Interviewer: Which residue stands out at this site?

Designer: A glycine at the end of a helix, with no side chain to shield its backbone. It belongs to our target, a bacterial ArsR family transcriptional regulator.

Interviewer: The target sequence is: MAKALDPHCRAFQSAIDLLARPWTGLILGLLQGGPLRFSELEERAQGVGAKTLSARLKELEARDVVARHVEAGPPVRVRYALTPRGQAFEGVAAAIERWGRVLVAEEAGPRAKTR

The starting antibody Fv is: VH: QVQLQQPGAELVKPGASVKLSCKASGYSFTLYYMNWVKQRPGQGLEWIGNVWPADGGTNYNEKFKNKATLTVDTSSSTAYMQLSSLTSDDSAFYYCVRFNNWEPHYWGQGTLVTVSA VL: EIVMTQAAPSVPVTPGESVSISCRSSKSLRGFLGIIRLNWFLQRPGQSPQLLIYRASNRESGVPDRFSGSGSETAFTLRTSRVEAEDVGVYYCMQYDYFSSTFGSGTKLELK

The two are predicted to dock like this:
């Protein structure tokens, strides 16, 4: 029913679904600093397993959010970067961060009315 | 070892155009923006713009959008900047640069463009 | 657009002194995950700019440990202890994102 109401609602929901996947926001955030090898992503995103990381990167590559390049040589290595489409996430991340601060402040304690 | 090679100098006449090259080696050329920076002798640094090599997409400093045209040839790992309608204000060093917030930045040696009648 | 301001055009120094160079940005440079997009460069006469500090406080490989960077969201400082003759040149702060980059006007470190 919601899909039939508005194409913008579908686009919004698609973006939310992408970001709701575990590790996706962290991967995008790490790549905001520039390209990283798979092992560097795995190290910086402590707790992600290689299978999960690979799956998330494949999903992001399929949506043209992440670009992938195989580096020849011993050993063969894979490097990832945000595409221009993926780099647009920075403004979204900033907005989420601002709203998160509001949510945490409301939960943290009594409401002080001093400004 | 990352290298960005640029020709040392170009002498051009007012009103003409020049196409500057920057040959990259030692890294995955298509995963990094190539940036261009202007510096008049004895003056500060100005960012001109960048290009995404995989699709040729560009971002320009508004000041330079009618002066510079940024392109790439991925088969030779070479970035180009064409400067048009040259005046004496265009006399400067022009650097290609790979900027990054995780990894080292790499600068070319710069090309000195001299616009002289 | 983000404006980068280096208020001091030059700082005279005696070898062996400690010196600080300031930079301010018109907007916060703190991005998602706390990554600060502030860089410091040294340009010696006749040379390309050399990266000294990235992400506000991380020294580039090969840069002497007498250089350090600090800063918050909009105010940043490059410090060098025990200035040496090779440290003479112009220091630029710079912000980088993939849509634009901005340099400060530069601060020249001069021997007295």
């Amino acid at each position: 029913m919601a899909k039939a109401l508005d194409p913008h609602c579908r686009a919004f929901q698609s973006a939310i679904d992408l970001l709701a996947r575990p590790w996706t926001g962290l991967i995008l955030g790490l790549l905001q600093g520039g390209p990283l090898r798979f092992s560097e992503l795995e190290e910086r995103a402590q707790g992600v397993g290689a299978k999960t990381l690979s799956a998330r990167l494949k999903e992001l590559e399929a949506r043209d959010v992440v670009a992938r390049h195989v580096e020849a040589g011993p050993p063969v290595r894979v490097r990832y970067a945000l595409t221009p489409r993926g780099q647009a996430f920075e403004g979204v991340a900033a907005a989420i961060e601002r709203w998160g601060r509001v949510l945490v402040a409301e939960e943290a304690g009594p409401r002080a009315k001093t400004r | 070892q990352v290298q960005l090679q640029q020709p040392g100098a170009e002498l051009v006449k007012p009103g003409a155009s020049v196409k500057l090259s920057c040959k990259a080696s030692g890294y995955s050329f298509t995963l990094y923006y190539m940036n261009w920076v202007k510096q008049r002798p004895g003056q500060g640094l100005e960012w001109i713009g960048n290009v995404w090599p995989a699709d040729g997409g560009t971002n320009y400093n508004e000041k330079f959008k009618n002066k510079a045209t940024l392109t790439v040839d991925t088969s030779s790992s070479t970035a180009y900047m064409q400067l048009s309608s040259l005046t004496s204000d265009d006399s400067a060093f022009y650097y290609c640069v790979r900027f990054n917030n995780w990894e080292p930045h790499y600068w070319g040696q710069g090309t000195l463009v001299t616009v002289s009648a | 657009e983000i404006v980068m301001t280096q208020a001091a055009p030059s700082v005279p120094v005696t070898p062996g002194e400690s010196v600080s160079i300031s930079c301010r940005s018109s907007k916060s440079l703190r991005g998602f995950l706390g990554i600060i997009r502030l860089n410091w460069f040294l340009q010696r006469p006749g040379q390309s700019p050399q990266l000294l500090i990235y992400r506000a406080s991380n020294r580039e490989s090969g840069v002497p440990d007498r250089f350090s960077g600090s800063g918050s969201e909009t105010a940043f400082t490059l410090r060098t202890s025990r200035v040496e003759a090779e440290d003479v040149g112009v220091y630029y702060c710079m912000q980088y994102d993939y849509f634009s980059s901005t340099f400060g006007s530069g601060t020249k470190l001069e021997l007295k």

How should I read your answers?

Designer: The structures and binding changes are all computed, not measured. Numbering is sequential along each chain. Binder residues are marked heavy-chain or light-chain; the others are the target's. Each step modifies the template, the best design so far.

Interviewer: What do heavy-chain Y to W at position 33 and W to Y at position 52 do to affinity?

Designer: They lower predicted affinity. Heavy-chain Y33 hydrogen-bonds to Q87, and heavy-chain W52 rests against L82, T83 and P84. The variant cannot be placed reliably, so a mismatch in ring size is only a guess.

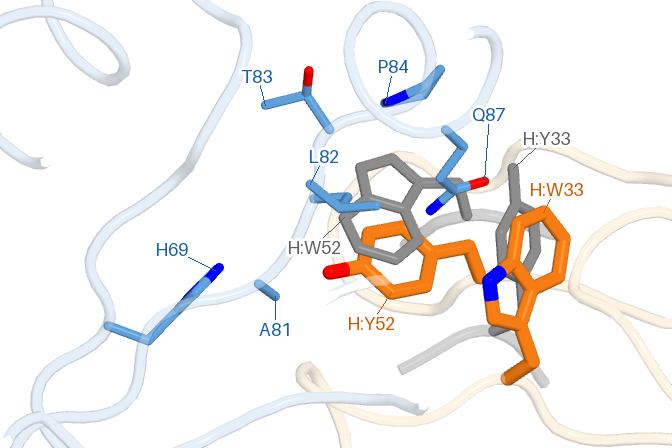
Heavy-chain Y to W at 33 and W to Y at 52, old side chains gray and new orange, with target residues including P84 and Q87 in blue. Throughout, dashed lines are the polar contacts of just the one model drawn; the discussion ignores those that don't recur across predictions.

Interviewer: Suppose I claim heavy-chain N to Y at position 100 with light-chain I to L at position 35 binds better. Agree?

Designer: I disagree; it is predicted to bind worse. Heavy-chain N100 skims G33, G34 and P35, and light-chain I35 grazes G29. Tyrosine may crowd that turn, but no dependable structure shows it.

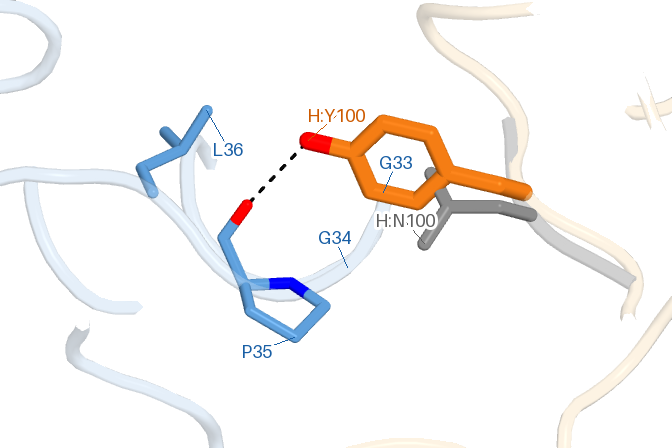
Heavy-chain N to Y at 100, beside G33, G34 and P35.

Interviewer: Do light-chain F to V at position 32 and Y to H at position 98 leave binding unchanged?

Designer: No, predicted binding goes down. Light-chain F32 covers G29 and A93, and light-chain Y98 meets Q87. Smaller side chains may cover these helices less well, though the new arrangement is uncertain.

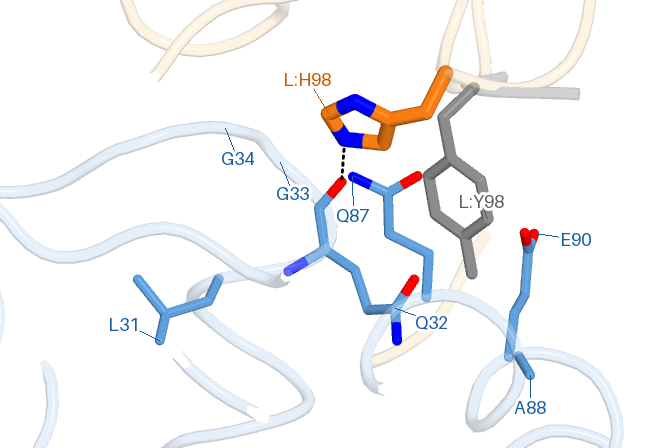
Light-chain Y to H at 98, near Q32 and Q87.

Interviewer: What is expected from heavy-chain D to M at position 55 with light-chain Y to N at position 98?

Designer: Binding is likely impaired. Heavy-chain D55 only brushes P84, so I suspect the loss of the light-chain ring against Q87. With no trustworthy placement, I cannot separate the substitutions.

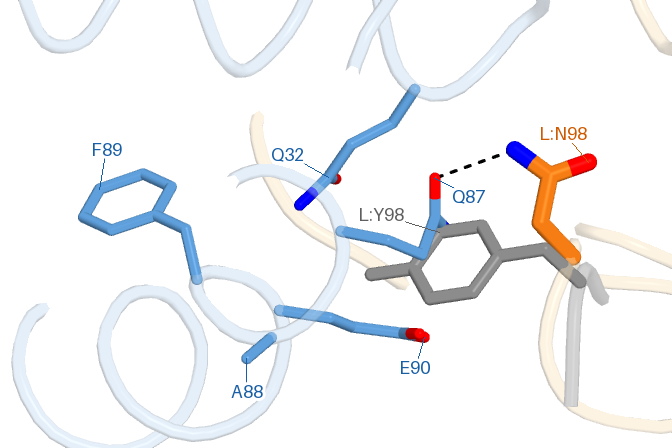
Light-chain Y to N at 98, near Q32, Q87 and E90.

Interviewer: How do heavy-chain Y to N at position 32 and Y to R at position 33 affect affinity?

Designer: Predicted affinity holds steady, and the template stays. Heavy-chain N32 keeps P35 but loses the hydrogen bond to R79; heavy-chain R33 gives up Q87 and just reaches P84. Nearby contacts shift, with heavy-chain L31 trading A67 for P35 and Y80, which may compensate.

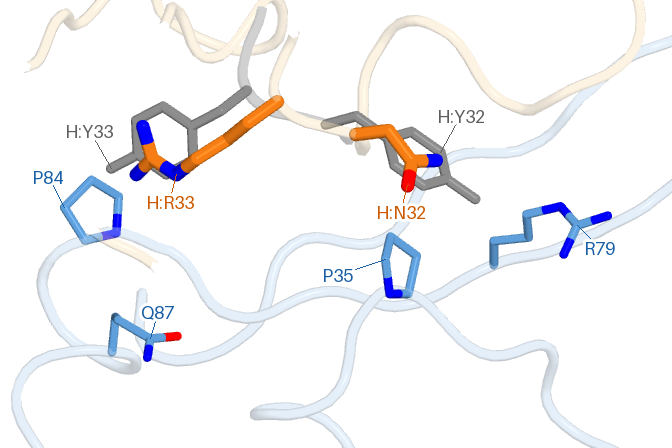
Heavy-chain Y to N at 32 and Y to R at 33, with P35, R79, P84 and Q87.

Interviewer: Heavy-chain Y to G at position 32 with light-chain L to T at position 33 beats the template. Agree or disagree?

Designer: Disagree; modelled binding is worse. The tyrosine contacts P35 and R79, while the leucine lies on L26, G29 and L30. Small, polar threonine probably suits that greasy patch poorly, and glycine may loosen its loop, but the variant's geometry is unresolved.

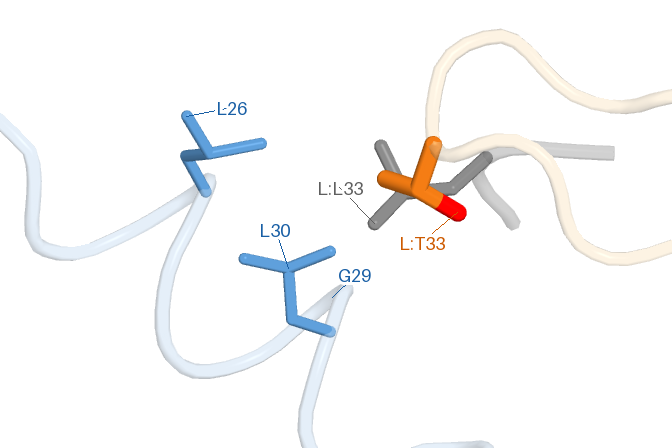
Light-chain L to T at 33, facing L26, G29 and L30.

Interviewer: Is binding unchanged by heavy-chain L to I at position 31 and N to A at position 101?

Designer: No, predicted binding rises greatly, and this becomes the template. Isoleucine, branched nearer the backbone, keeps H69, R79 and A81 and exchanges A67 for P35. Alanine preserves the backbone hydrogen bond with G33, which needs no side-chain amide. Elsewhere, light-chain R37 gains a hydrogen bond to the Q32 backbone, and light-chain E73 a salt bridge with target R101. A closer fit is plausible, but neither substitution can take sole credit.

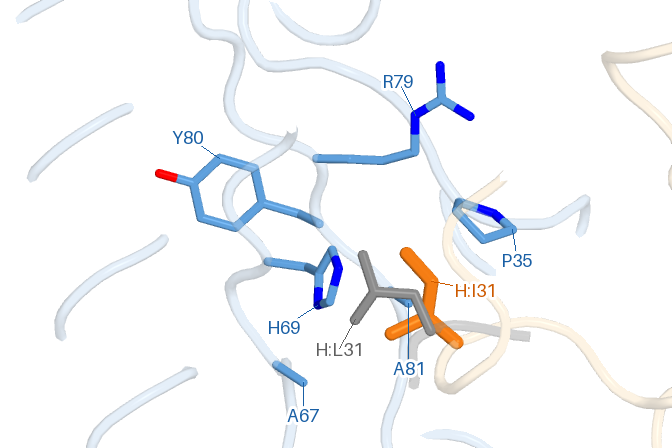
Heavy-chain L to I at 31, among P35, H69, R79 and A81.

Interviewer: Give the expected outcome of heavy-chain D to N at position 55 with light-chain Y to A at position 98.

Designer: Likely impaired. Either heavy-chain residue merely grazes P84. Light-chain Y98, however, now hydrogen-bonds to the backbone of target L31 and lies against Q32, L82 and Q87. Alanine retains only Q87, which probably explains the decline.

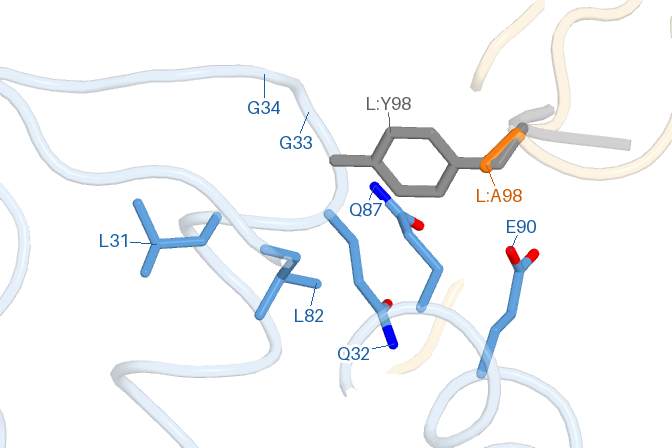
Light-chain Y to A at 98, with target L31, Q32, L82 and Q87.

Interviewer: What do light-chain G to S at position 31 and I to L at position 35 do to affinity?

Designer: They raise predicted affinity, and both join the template. Serine adds a light touch on Q32 to that on E97; leucine brushes Q32 and G33 as well as G29. Heavy-chain E103 loses an unfavorable approach to E40, although light-chain R30 loses its salt bridge with E97. These shifts do not clearly explain the gain.

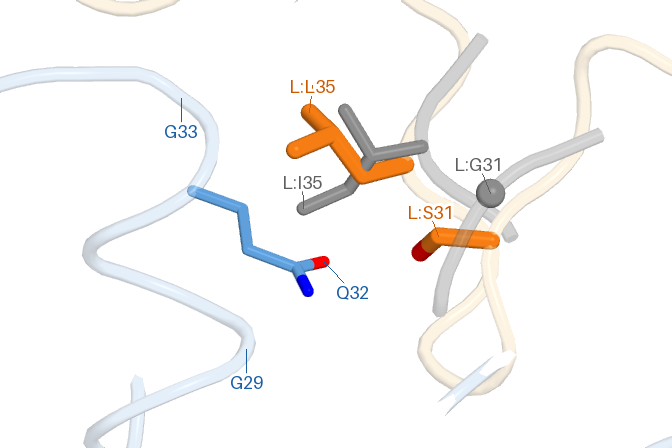
Light-chain G to S at 31 and I to L at 35, near G29, Q32 and G33.

Interviewer: Would you agree that heavy-chain D to N at position 55 with light-chain S to T at position 31 binds better?

Designer: No, it is computed to bind worse. Both positions keep their faint contacts, the former with P84, the latter with Q32 and E97. Heavy-chain E103 is near E40 again, so repulsion may contribute.

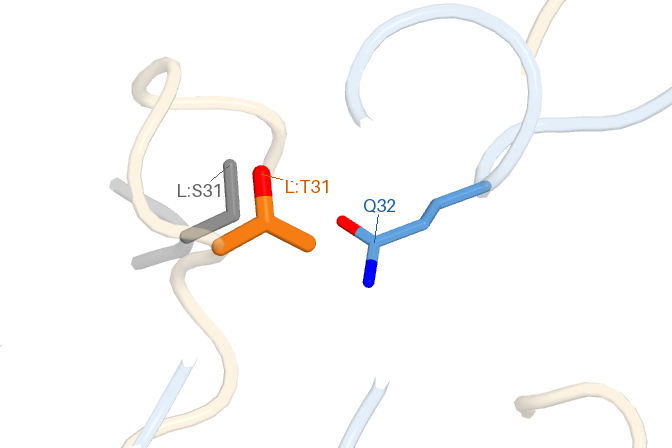
Light-chain S to T at 31, beside Q32.

Interviewer: Do heavy-chain T to A at position 30 and D to N at position 55 leave binding unchanged?

Designer: Yes, about unchanged in the prediction, so the template stays. Alanine loses a glancing contact with H69, and asparagine still skims P84. That points to light-chain T31 as the likelier problem in the previous step.

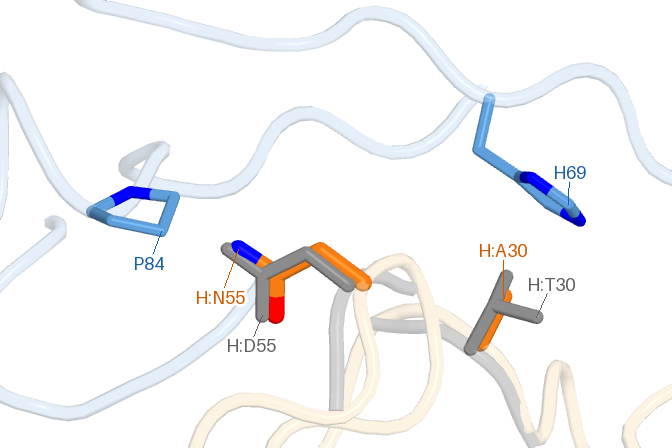
Heavy-chain T to A at 30 and D to N at 55, with H69 and P84.

Interviewer: What is the forecast for heavy-chain T to A at position 30 and G to A at position 57?

Designer: Binding is expected to suffer. The first substitution again loses H69, which seems tolerable. The second adds contact with P84, but heavy-chain I31 loses P35 and light-chain Y98 loses L82. The added methyl may nudge the binder out of place.

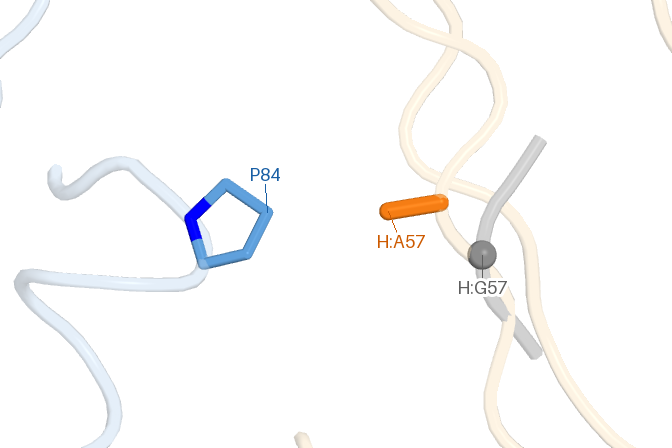
Heavy-chain G to A at 57, beside P84.

Interviewer: What happens to affinity with light-chain S to T at position 31 and S to A at position 101?

Designer: Predicted affinity falls. Light-chain position 101 makes no lasting contact either way. Threonine presses more closely on Q32 than serine, while light-chain Y98 loses L82 and heavy-chain E103 nears E40. Both variants with this threonine fare worse, suggesting its branch fits poorly.

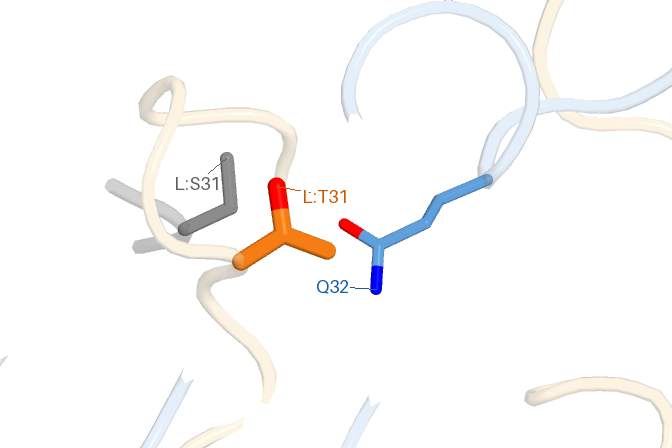
Light-chain S to T at 31, with Q32.

Interviewer: My claim is that light-chain E to A at position 60 with Y to A at position 98 binds better. Agree?

Designer: I disagree; predicted binding is far worse. Light-chain position 60 has no stable contact before or after. Removing the tyrosine again sacrifices target L31, Q32 and L82, and heavy-chain Y33 lets go of Q87. That probably drives the loss, though the contacts do not fully explain its greater size here.

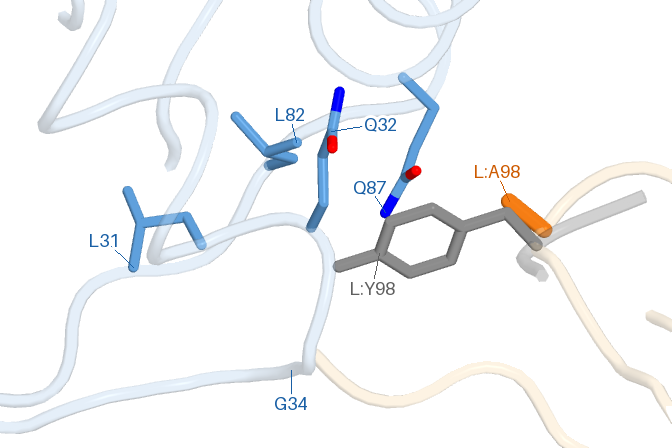
Light-chain Y to A at 98, facing target L31, Q32, L82 and Q87.

Interviewer: Does binding stay level with heavy-chain S to G at position 28 and light-chain F to G at position 99?

Designer: No, modelled binding drops. The serine's hydrogen bond to H69 disappears, as does the phenylalanine's contact with Q87. Either loss, or extra loop flexibility, could be responsible.

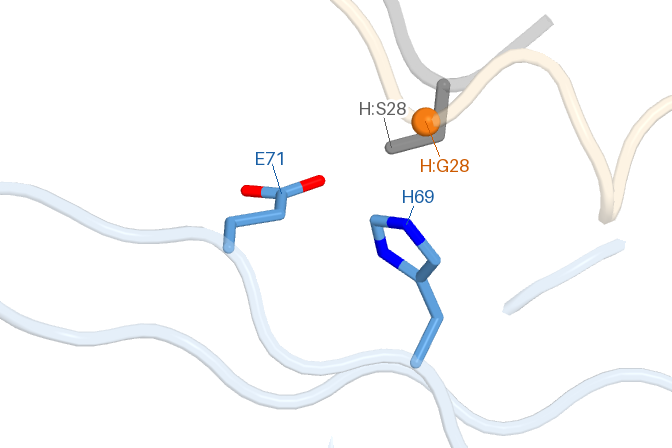
Heavy-chain S to G at 28, near H69 and E71.

Interviewer: Which design comes out best?

Designer: The one carrying heavy-chain I31 and A101 with light-chain S31 and L35. It is predicted to bind far better than the start, with moderate confidence in its interface.

Its sequence is: VH: QVQLQQPGAELVKPGASVKLSCKASGYSFTIYYMNWVKQRPGQGLEWIGNVWPADGGTNYNEKFKNKATLTVDTSSSTAYMQLSSLTSDDSAFYYCVRFNAWEPHYWGQGTLVTVSA VL: EIVMTQAAPSVPVTPGESVSISCRSSKSLRSFLGLIRLNWFLQRPGQSPQLLIYRASNRESGVPDRFSGSGSETAFTLRTSRVEAEDVGVYYCMQYDYFSSTFGSGTKLELK

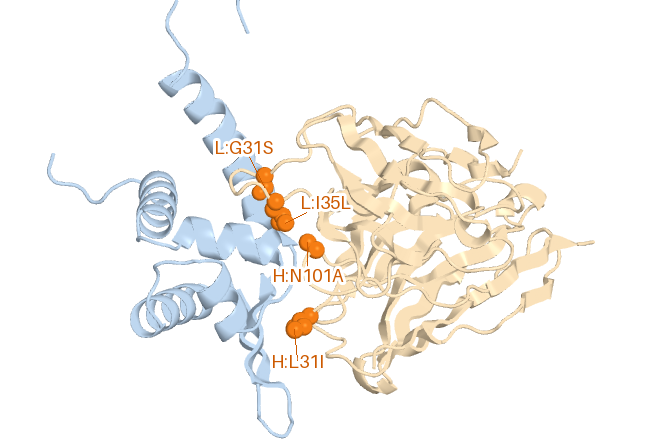
The final complex, target pale blue and binder pale orange, with side chains that differ from the start as orange spheres.

Interviewer: So what does this target want from a binder?

Designer: The predictions favor branched, hydrophobic heavy-chain I31 against P35, H69 and R79, paired with small heavy-chain A101 bonding backbone to backbone with G33. They favor light-chain S31 with L35, and a tyrosine at light-chain 98 that spans Q32, L82 and Q87 while bonding to the target backbone.

Light-chain F32, L33 and F99 supply nonpolar cover for the helices, though none is varied alone. Heavy-chain W102 lies across L30, G33, G34, L36 and R44, while heavy-chain E103 pairs with R79 and light-chain R37 with E90; their value is inferred from contacts only.

The predictions argue against shrinking those light-chain aromatic and hydrophobic side chains, above all light-chain Y98, and against threonine at light-chain 31 or alanine at heavy-chain 57, even where these add contact.